# Nanobody substitutions against an archaeal RelE/StbE toxin

How do you cover a greasy patch that has positive charges all around it? That was the problem at this site on an archaeal type II toxin-antitoxin mRNA interferase of the RelE/StbE family. Its helices presented leucines, isoleucines and a phenylalanine among several lysines, beside a strand offering backbone hydrogen bonds. All structures and outcomes here were computed, with each change judged from the predicted interface, and nothing was measured.

Target sequence: MKYKLQLSNKTLKHLKKLDKYQKIEIIKVFQRIVDNPYMFKPLRYELKGYYRARIGRYRIIFKIDKDIVFIVGIEHRKKAY

Starting nanobody (VHH): QVQLVESGGALVQPGGSLRLSCAASGFIFNILMTRWYRQAPGKEREWVAGMFVDDGVTSYEDSVKGRFTISRDDARNTVYLQMNSLKPEDTAVYYCNVLSTRSYWGQGTQVTVSS

This is the structural model for those sequences.
Amino acid sequence: MKYKLQLSNKTLKHLKKLDKYQKIEIIKVFQRIVDNPYMFKPLRYELKGYYRARIGRYRIIFKIDKDIVFIVGIEHRKKAY
Amino acid sequence: QVQLVESGGALVQPGGSLRLSCAASGFIFNILMTRWYRQAPGKEREWVAGMFVDDGVTSYEDSVKGRFTISRDDARNTVYLQMNSLKPEDTAVYYCNVLSTRSYWGQGTQVTVSS
């Protein structure tokens, strides 16, 4: 494994509030990101330097610094409306 | 400098069991989840199991599901991996991981399953 995860405090607090099914999913989602973070979509304009992973109902925003994948935002579309 | 230290790796026969332990050398603030990984010779490190520490929600890689159990003893601040029905393909160095705002890794413990 080439990459280490880091989380913002905001993201960490958000992850603790996920329901059981979401938690089961997110454990696997993080693994897919750290296995190959550059396979995900690079963002443009004001978010240049960031990436977006869409895995299931999750949209995860992260950046890569050397061997660190820093998760800056997580959304789950349980209540999309 | 917090370090994780794995222990319990051994040589066992196929069908055997082992329990791995992972202890932290210091305090890790605000832990989200604990995870186990393994790395077989000539392969990349792979995820094995994970657990959210607050409510104990777990997930497992398909090849170990039903055979391996991740657990935590809050009183001892120790994470375990119970490995049952061990197979030769489970032979690997096993690594403990703790995720807070940062990731903490151990140095690994060797598990060898051989007839």
């Amino acid at each position: 494994m080439k990459y280490k995860l880091q989380l913002s405090n905001k993201t960490l607090k958000h992850l603790k509030k996920l329901d059981k099914y979401q938690k089961i999913e997110i454990i696997k989602v993080f693994q897919r990101i750290v296995d190959n973070p550059y396979m995900f979509k690079p963002l443009r304009y004001e978010l240049k330097g960031y990436y977006r992973a869409r895995i299931g109902r999750y949209r995860i925003i992260f950046k890569i610094d050397k061997d660190i994948v820093f998760i800056v935002g997580i959304e789950h579309r349980k209540k999309a409306y | 400098q917090v370090q994780l230290v794995e222990s319990g790796g051994a040589l066992v026969q196929p069908g055997g069991s082992l329990r791995l332990s992972c202890a932290a050398s210091g305090f890790i603030f605000n832990i989200l989840m604990t995870r186990w990984y393994r790395q077989a010779p000539g392969k990349e490190r792979e995820w094995v199991a994970g657990m959210f520490v607050d409510d104990g929600v777990t997930s497992y890689e398909d090849s170990v599901k039903g055979r391996f159990t991740i657990s935590r003893d809050d009183a001892r601040n120790t994470v375990y991996l119970q490995m049952n029905s061990l197979k030769p393909e489970d032979t690997a160095v096993y690594y403990c991981n703790v995720l807070s705002t940062r990731s903490y890794w151990g140095q690994g413990t060797q598990v060898t399953v051989s007839s």

Numbering runs sequentially along each chain, not by an antibody scheme.

In the starting model, the nanobody's CDR1 and CDR2 lay across the helices, and CDR3 paired with the target's backbone at Leu5 and Leu7. Framework residues Tyr37, Trp47 and Trp105 also made contact. Each candidate was built on the best design so far and compared with it.

## M51V

When M51V was introduced into the starting design, predicted binding weakened, and the substitution was dropped. Met51 in CDR2 had only grazed target Ile27, and valine made no lasting contact. Meanwhile, framework Tyr37 lost target Met1, and Trp47 lost target Ile27 and Gln31. The shorter, branched side chain may have altered how the neighbouring framework sat.

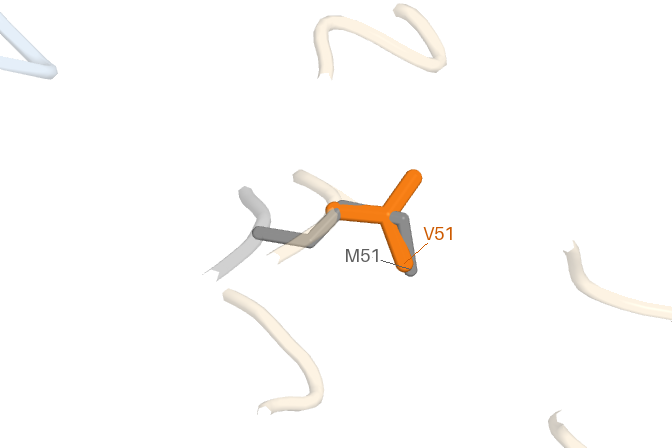
M51V, with the old side chain gray and the new one orange; target residues, blue in these close-ups, are too distant to appear here. These views use one predicted model apiece and draw its polar contacts as dashes; only those that persist from model to model count as bonds in the text.

## S100L

In silico, S100L lowered affinity sharply. Ser100 in CDR3 had lightly brushed target Leu7 and Leu12, and with leucine the nanobody could not be placed reliably. Hydrophobic neighbours make leucine tempting, but there was perhaps too little room for it.

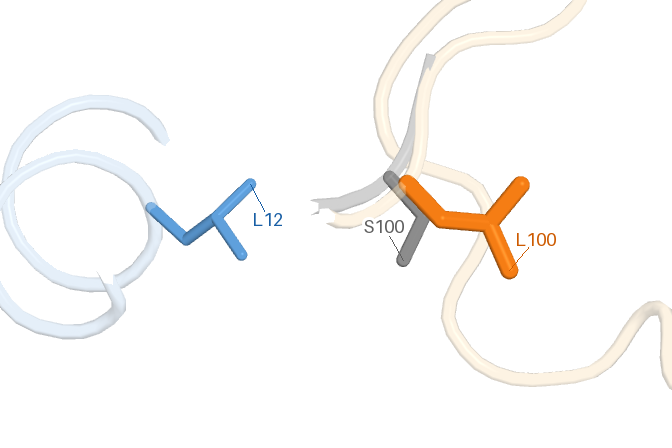
S100L beside target Leu12.

## F29D

With the starting design as the baseline, F29D raised predicted affinity and became the best design so far. Neither residue at this CDR1 position held any target contact, and elsewhere Tyr37 lost target Met1 while Arg102 lost target Gln6. The contacts did not explain the gain, though extra negative charge could suit a lysine-rich target.

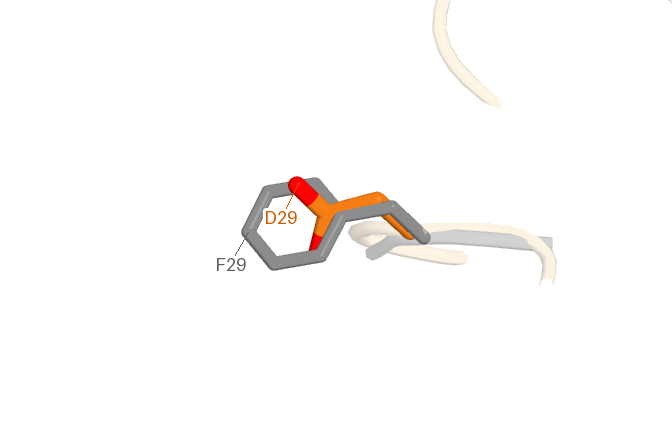
F29D, with no target residue near enough to draw.

## M33W and L99I

Together, M33W and L99I seemed to hurt modelled binding badly, leaving no trustworthy pose. Met33 in CDR1 had rested against target Ile27 and Phe30, and Leu99 in CDR3 against target Leu5, Leu7 and Phe30. A bulky indole and a relocated branch could each disturb this shared hydrophobic patch, and the candidate could not separate them.

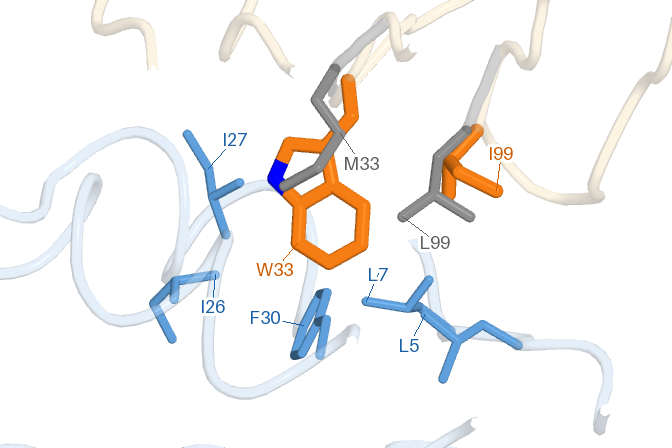
M33W and L99I laid onto the earlier pose, with target Leu5, Leu7, Ile26, Ile27 and Phe30.

## I31V

For I31V, the prediction was essentially no change in affinity, so Ile31 stayed. Both side chains at this CDR1 position only skimmed target Lys16, suggesting that the lost carbon had contributed little.

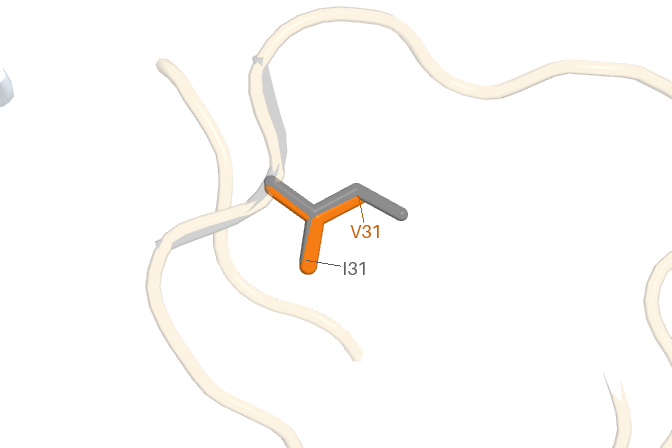
I31V, with no target residue within drawing range.

## N30M and T101L

When N30M and T101L went in together, predicted binding fell steeply and no dependable pose emerged. Asn30 in CDR1 had hydrogen-bonded to target Asn9 and Lys16 and touched Leu12. Thr101 in CDR3 had paired backbones with target Leu7 and contacted Leu7 and Asn9. Methionine could not replace the amide's hydrogen bonds, and leucine might have crowded the pairing, but neither was tested alone.

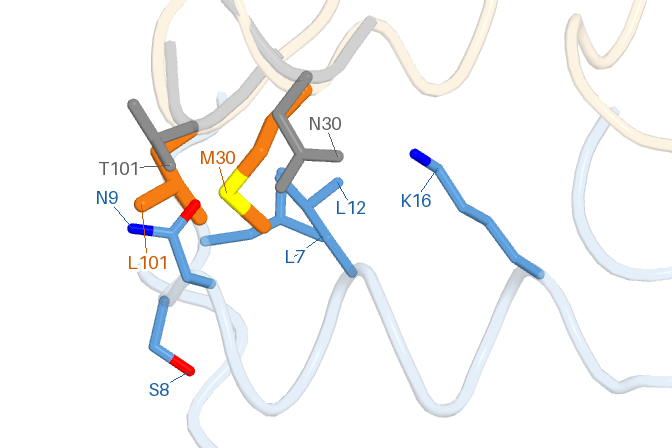
T101L and N30M laid onto the earlier pose, near target Leu7, Asn9, Leu12 and Lys16.

## F52K and S100V

In silico, F52K with S100V greatly reduced affinity, again without a reliable pose. Phe52 in CDR2 had lain against target Lys23, Ile26 and Ile27, so lysine traded an aromatic surface for a charge next to a like charge. Valine enlarged position 100, near target Leu7 and Leu12, where leucine had already fared poorly. Either could have been responsible.

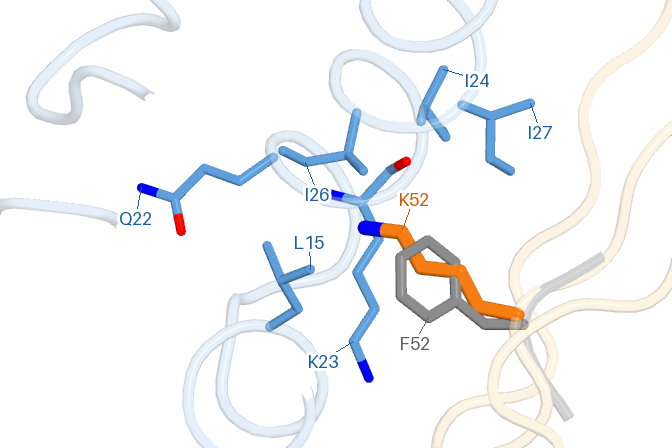
F52K laid onto the earlier pose, among target Leu15, Lys23, Ile24, Ile26 and Ile27.

## S59A

Against the F29D design, S59A raised predicted affinity and was carried forward. Ser59 in CDR2 had contacted target Ile27, and alanine kept that contact while adding target Lys28. Framework Tyr37 also regained target Met1. A methyl group probably suited the isoleucine and the lysine's hydrocarbon stem better than a hydroxyl, which is costly to bury without a partner.

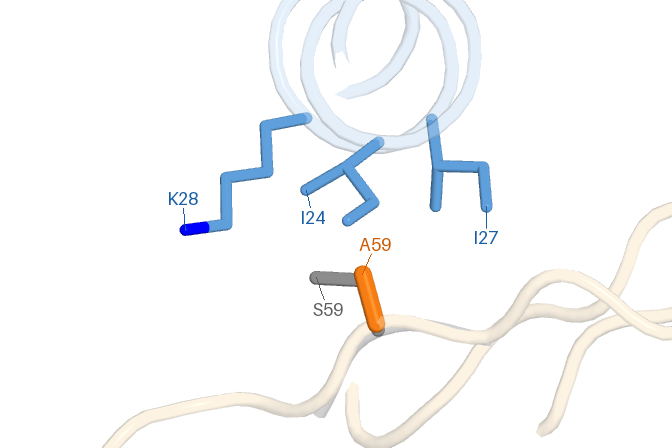
S59A with target Ile24, Ile27 and Lys28.

## D55R

D55R appeared to do severe harm to predicted binding. Asp55 in CDR2 had formed a salt bridge with target Lys23, whereas arginine scarcely reached that residue. Binder Leu32 and Asp54 also lost contact with target Lys16. Ser103 regained a backbone hydrogen bond to target Leu5, but that apparently could not offset turning an attraction into a repulsion.

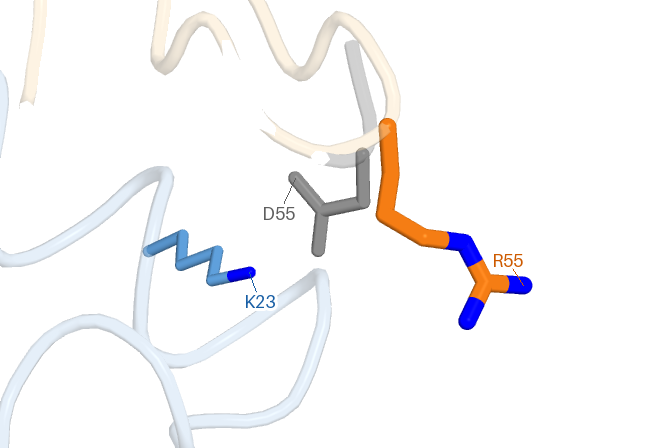
D55R next to target Lys23.

## V57N

The predicted outcome for V57N was a large loss of affinity, with no convincing placement of the nanobody. Val57 in CDR2 had nestled among target Lys20, Lys23 and Ile24. Despite their charged tips, lysines have long nonpolar stems, which likely made this spot a poor home for an amide.

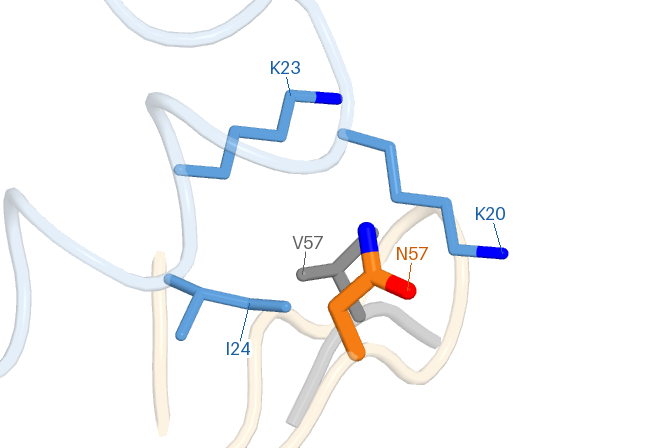
V57N among target Lys20, Lys23 and Ile24.

## T58S and S103T

When T58S and S103T were added, predicted binding improved, and this candidate became the best design so far. Position 58 in CDR2 remained at the fringe of target Ile24 and Ile27. In CDR3, Ser103 had by then only a marginal contact with target Leu5, while Thr103 hydrogen-bonded to its backbone. Threonine favors extended strands and may have steadied this edge, although the pair had to share the credit.

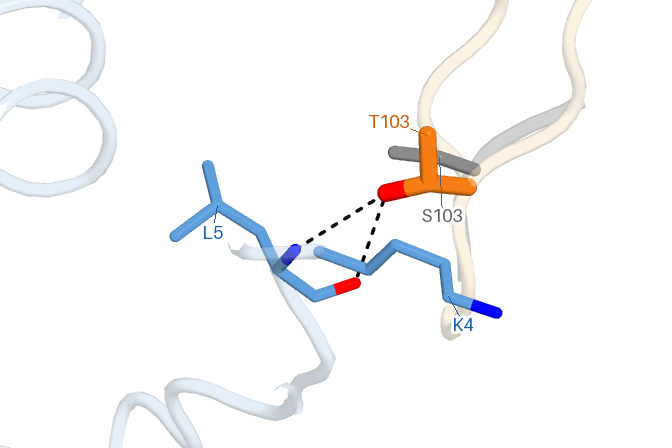
S103T beside target Lys4 and Leu5.

## N30R

In silico, N30R left affinity about where it was and was not adopted. Arginine preserved Asn30's hydrogen bond to target Asn9 and its contact with Leu12, while lying more closely against Asn9. Binder Asp54 also gained a salt bridge to target Lys16. Position 30 thus seemed to accept a longer polar residue, but the extra contacts brought no clear benefit.

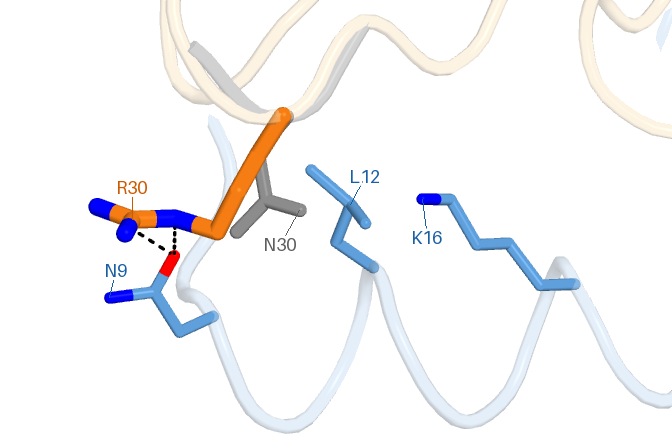
N30R with target Asn9, Leu12 and Lys16.

## S58T and L99I

Relative to the best design so far, S58T with L99I lowered predicted affinity drastically. Position 58 stayed peripheral to target Ile24 and Ile27. Leu99 had fitted against target Leu5 and Phe30, but isoleucine lost Phe30 and only grazed Leu5 and Leu7. Since Thr58 had been present in earlier best designs, L99I was the likelier cause, though not isolated. Branching nearer the backbone may have cost it the necessary reach.

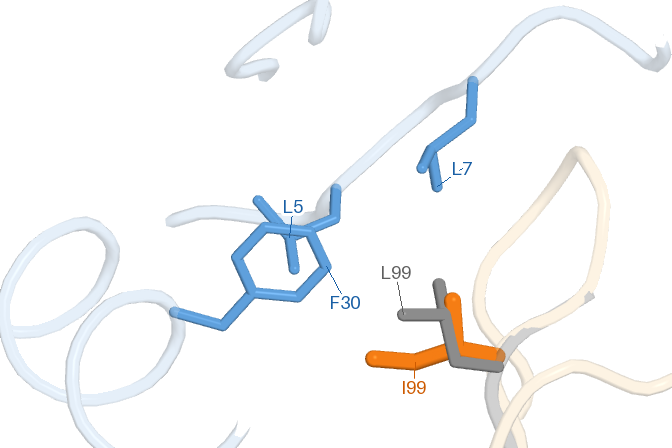
L99I facing target Leu5, Leu7 and Phe30.

## S100A and R102Q

S100A with R102Q seemed not to matter for modelled binding, and neither was kept. These CDR3 positions made only faint contacts before and after, 100 with target Leu7 and Leu12, and 102 with target Leu5 and Gln6. A salt bridge appeared between binder Asp54 and target Lys16. Unless the effects cancelled, position 100 tolerated another small residue and position 102 did not need its charge.

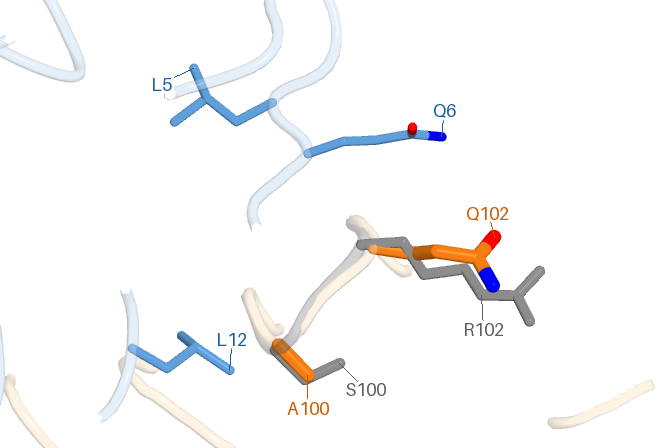
R102Q and S100A near target Leu5, Gln6 and Leu12.

## L32Y

For L32Y, the prediction was a major loss of affinity. Leu32 in CDR1 had tucked against target Leu12, Leu15 and Lys16, while the tyrosine version found no credible pose. A rigid ring with a polar tip was probably too long for this largely aliphatic niche.

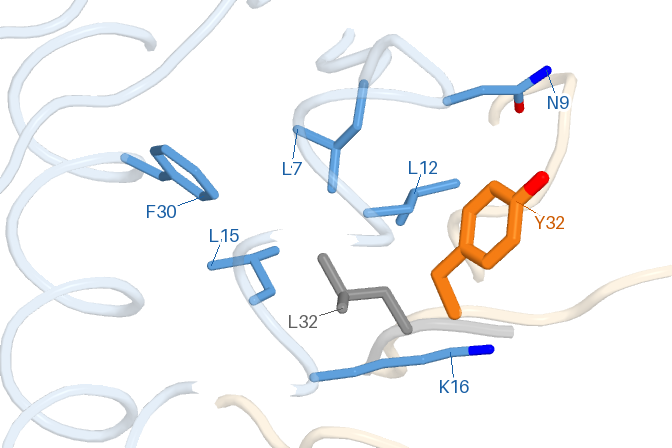
L32Y amid target Leu7, Asn9, Leu12, Leu15, Lys16 and Phe30.

## V57W

When V57W was introduced, predicted binding was much weaker and the pose became uncertain. Tryptophan offered ample nonpolar surface but presumably overfilled the space Val57 had occupied among target Lys20, Lys23 and Ile24. Taken with V57N, this suggested that the position needed to be both compact and hydrophobic.

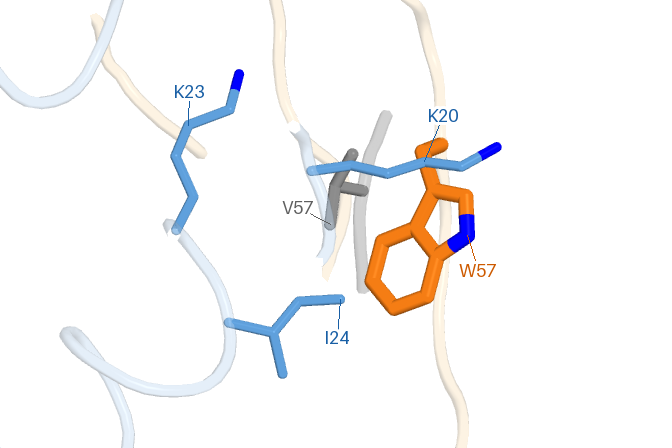
V57W against target Lys20, Lys23 and Ile24.

## D54W

In silico, D54W lowered affinity, though less severely than D55R had next door. Asp54 in CDR2 had been forming a salt bridge with target Lys23. Tryptophan gave that up and leaned on target Lys16, while binder Thr101 gained contact with target Leu7. The added packing seemed a poor exchange for the charge pair.

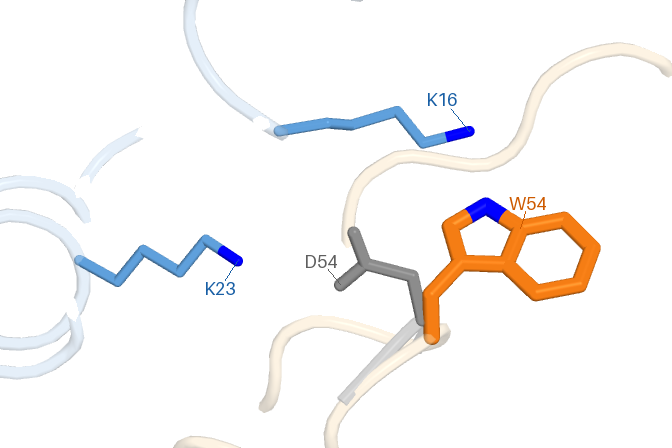
D54W with target Lys16 and Lys23.

## S58D

With the best design so far as the baseline, S58D kept predicted affinity roughly level, so Ser58 remained. Aspartate, like serine, hardly engaged target Ile24 and Ile27, and it formed no salt bridge. Negative charge was evidently not rewarded everywhere on the nanobody.

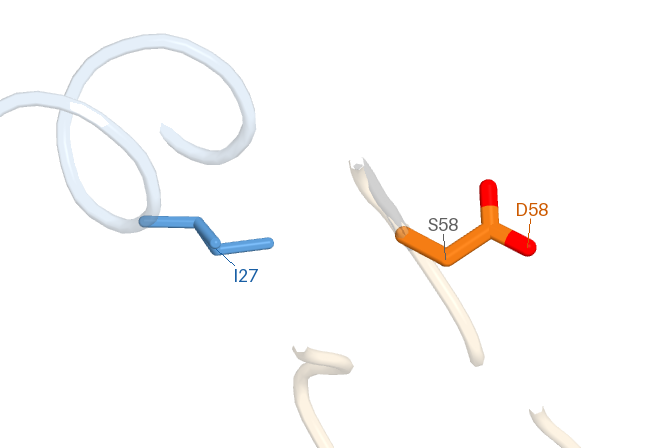
S58D near target Ile27.

## M33Y

M33Y looked very damaging to predicted binding. Tyrosine still contacted target Ile27 and Phe30, as Met33 had, and the only contact lost was between binder Ala59 and target Lys28. That hardly explained the size of the drop. Flexible methionine may have fitted where a stiff ring could not, which would also be consistent with the earlier candidate containing M33W.

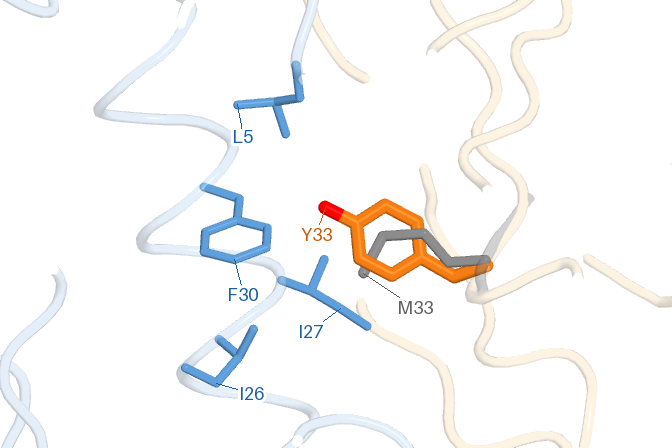
M33Y with target Leu5, Ile26, Ile27 and Phe30.

## The best design

The best design overall carried F29D, T58S, S59A and S103T. It was predicted to bind far better than the starting nanobody, and its interface was modelled with confidence.

Final sequence: QVQLVESGGALVQPGGSLRLSCAASGFIDNILMTRWYRQAPGKEREWVAGMFVDDGVSAYEDSVKGRFTISRDDARNTVYLQMNSLKPEDTAVYYCNVLSTRTYWGQGTQVTVSS

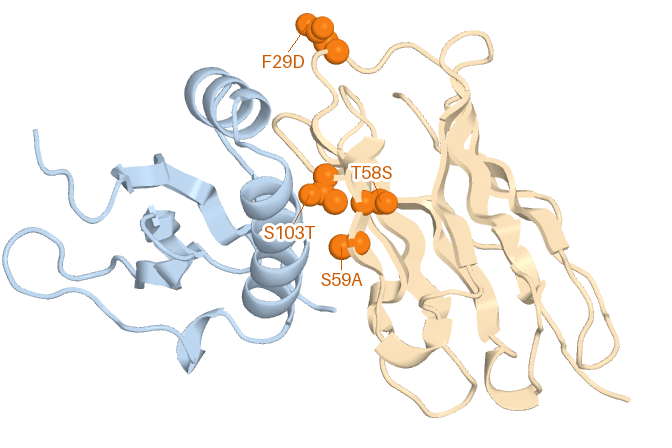
The final complex, with the target pale blue, the nanobody pale orange and the side chains that differ from the start shown as orange spheres.

## What this target wants from a binder

The predictions favored closely fitted hydrophobic side chains at the centre. Binder Leu32 covered target Leu12 and Leu15, Met33 covered Ile27 and Phe30, Phe52 covered Leu15, Ile26 and Ile27, and Leu99 covered Leu5 and Phe30. The evidence for Phe52 and Leu99 came from contacts and paired substitutions only. Compact nonpolar Val57 and Ala59 suited the target's isoleucines and lysine stems, while framework Tyr37, Trp47 and Trp105 extended the interface toward target Met1, Ile27 and Gln31.

Around that centre, the models favored acidic residues at binder positions 54 and 55, facing target Lys23, and a hydrogen-bonding residue at 30 for target Asn9. In CDR3, they favored a small residue at 100, with Thr101 and Thr103 bonding to the target's backbone at Leu7 and Leu5. Asp29 was preferred to phenylalanine without touching the target, and binder positions 31, 58 and 102 looked tolerant of the changes tried.

On these predictions, the things to avoid in the binder were bulky aromatics at 32, 33, 54 or 57, an amide at 57, positive charge at 55, leucine at 100, valine at 51 and probably isoleucine at 99.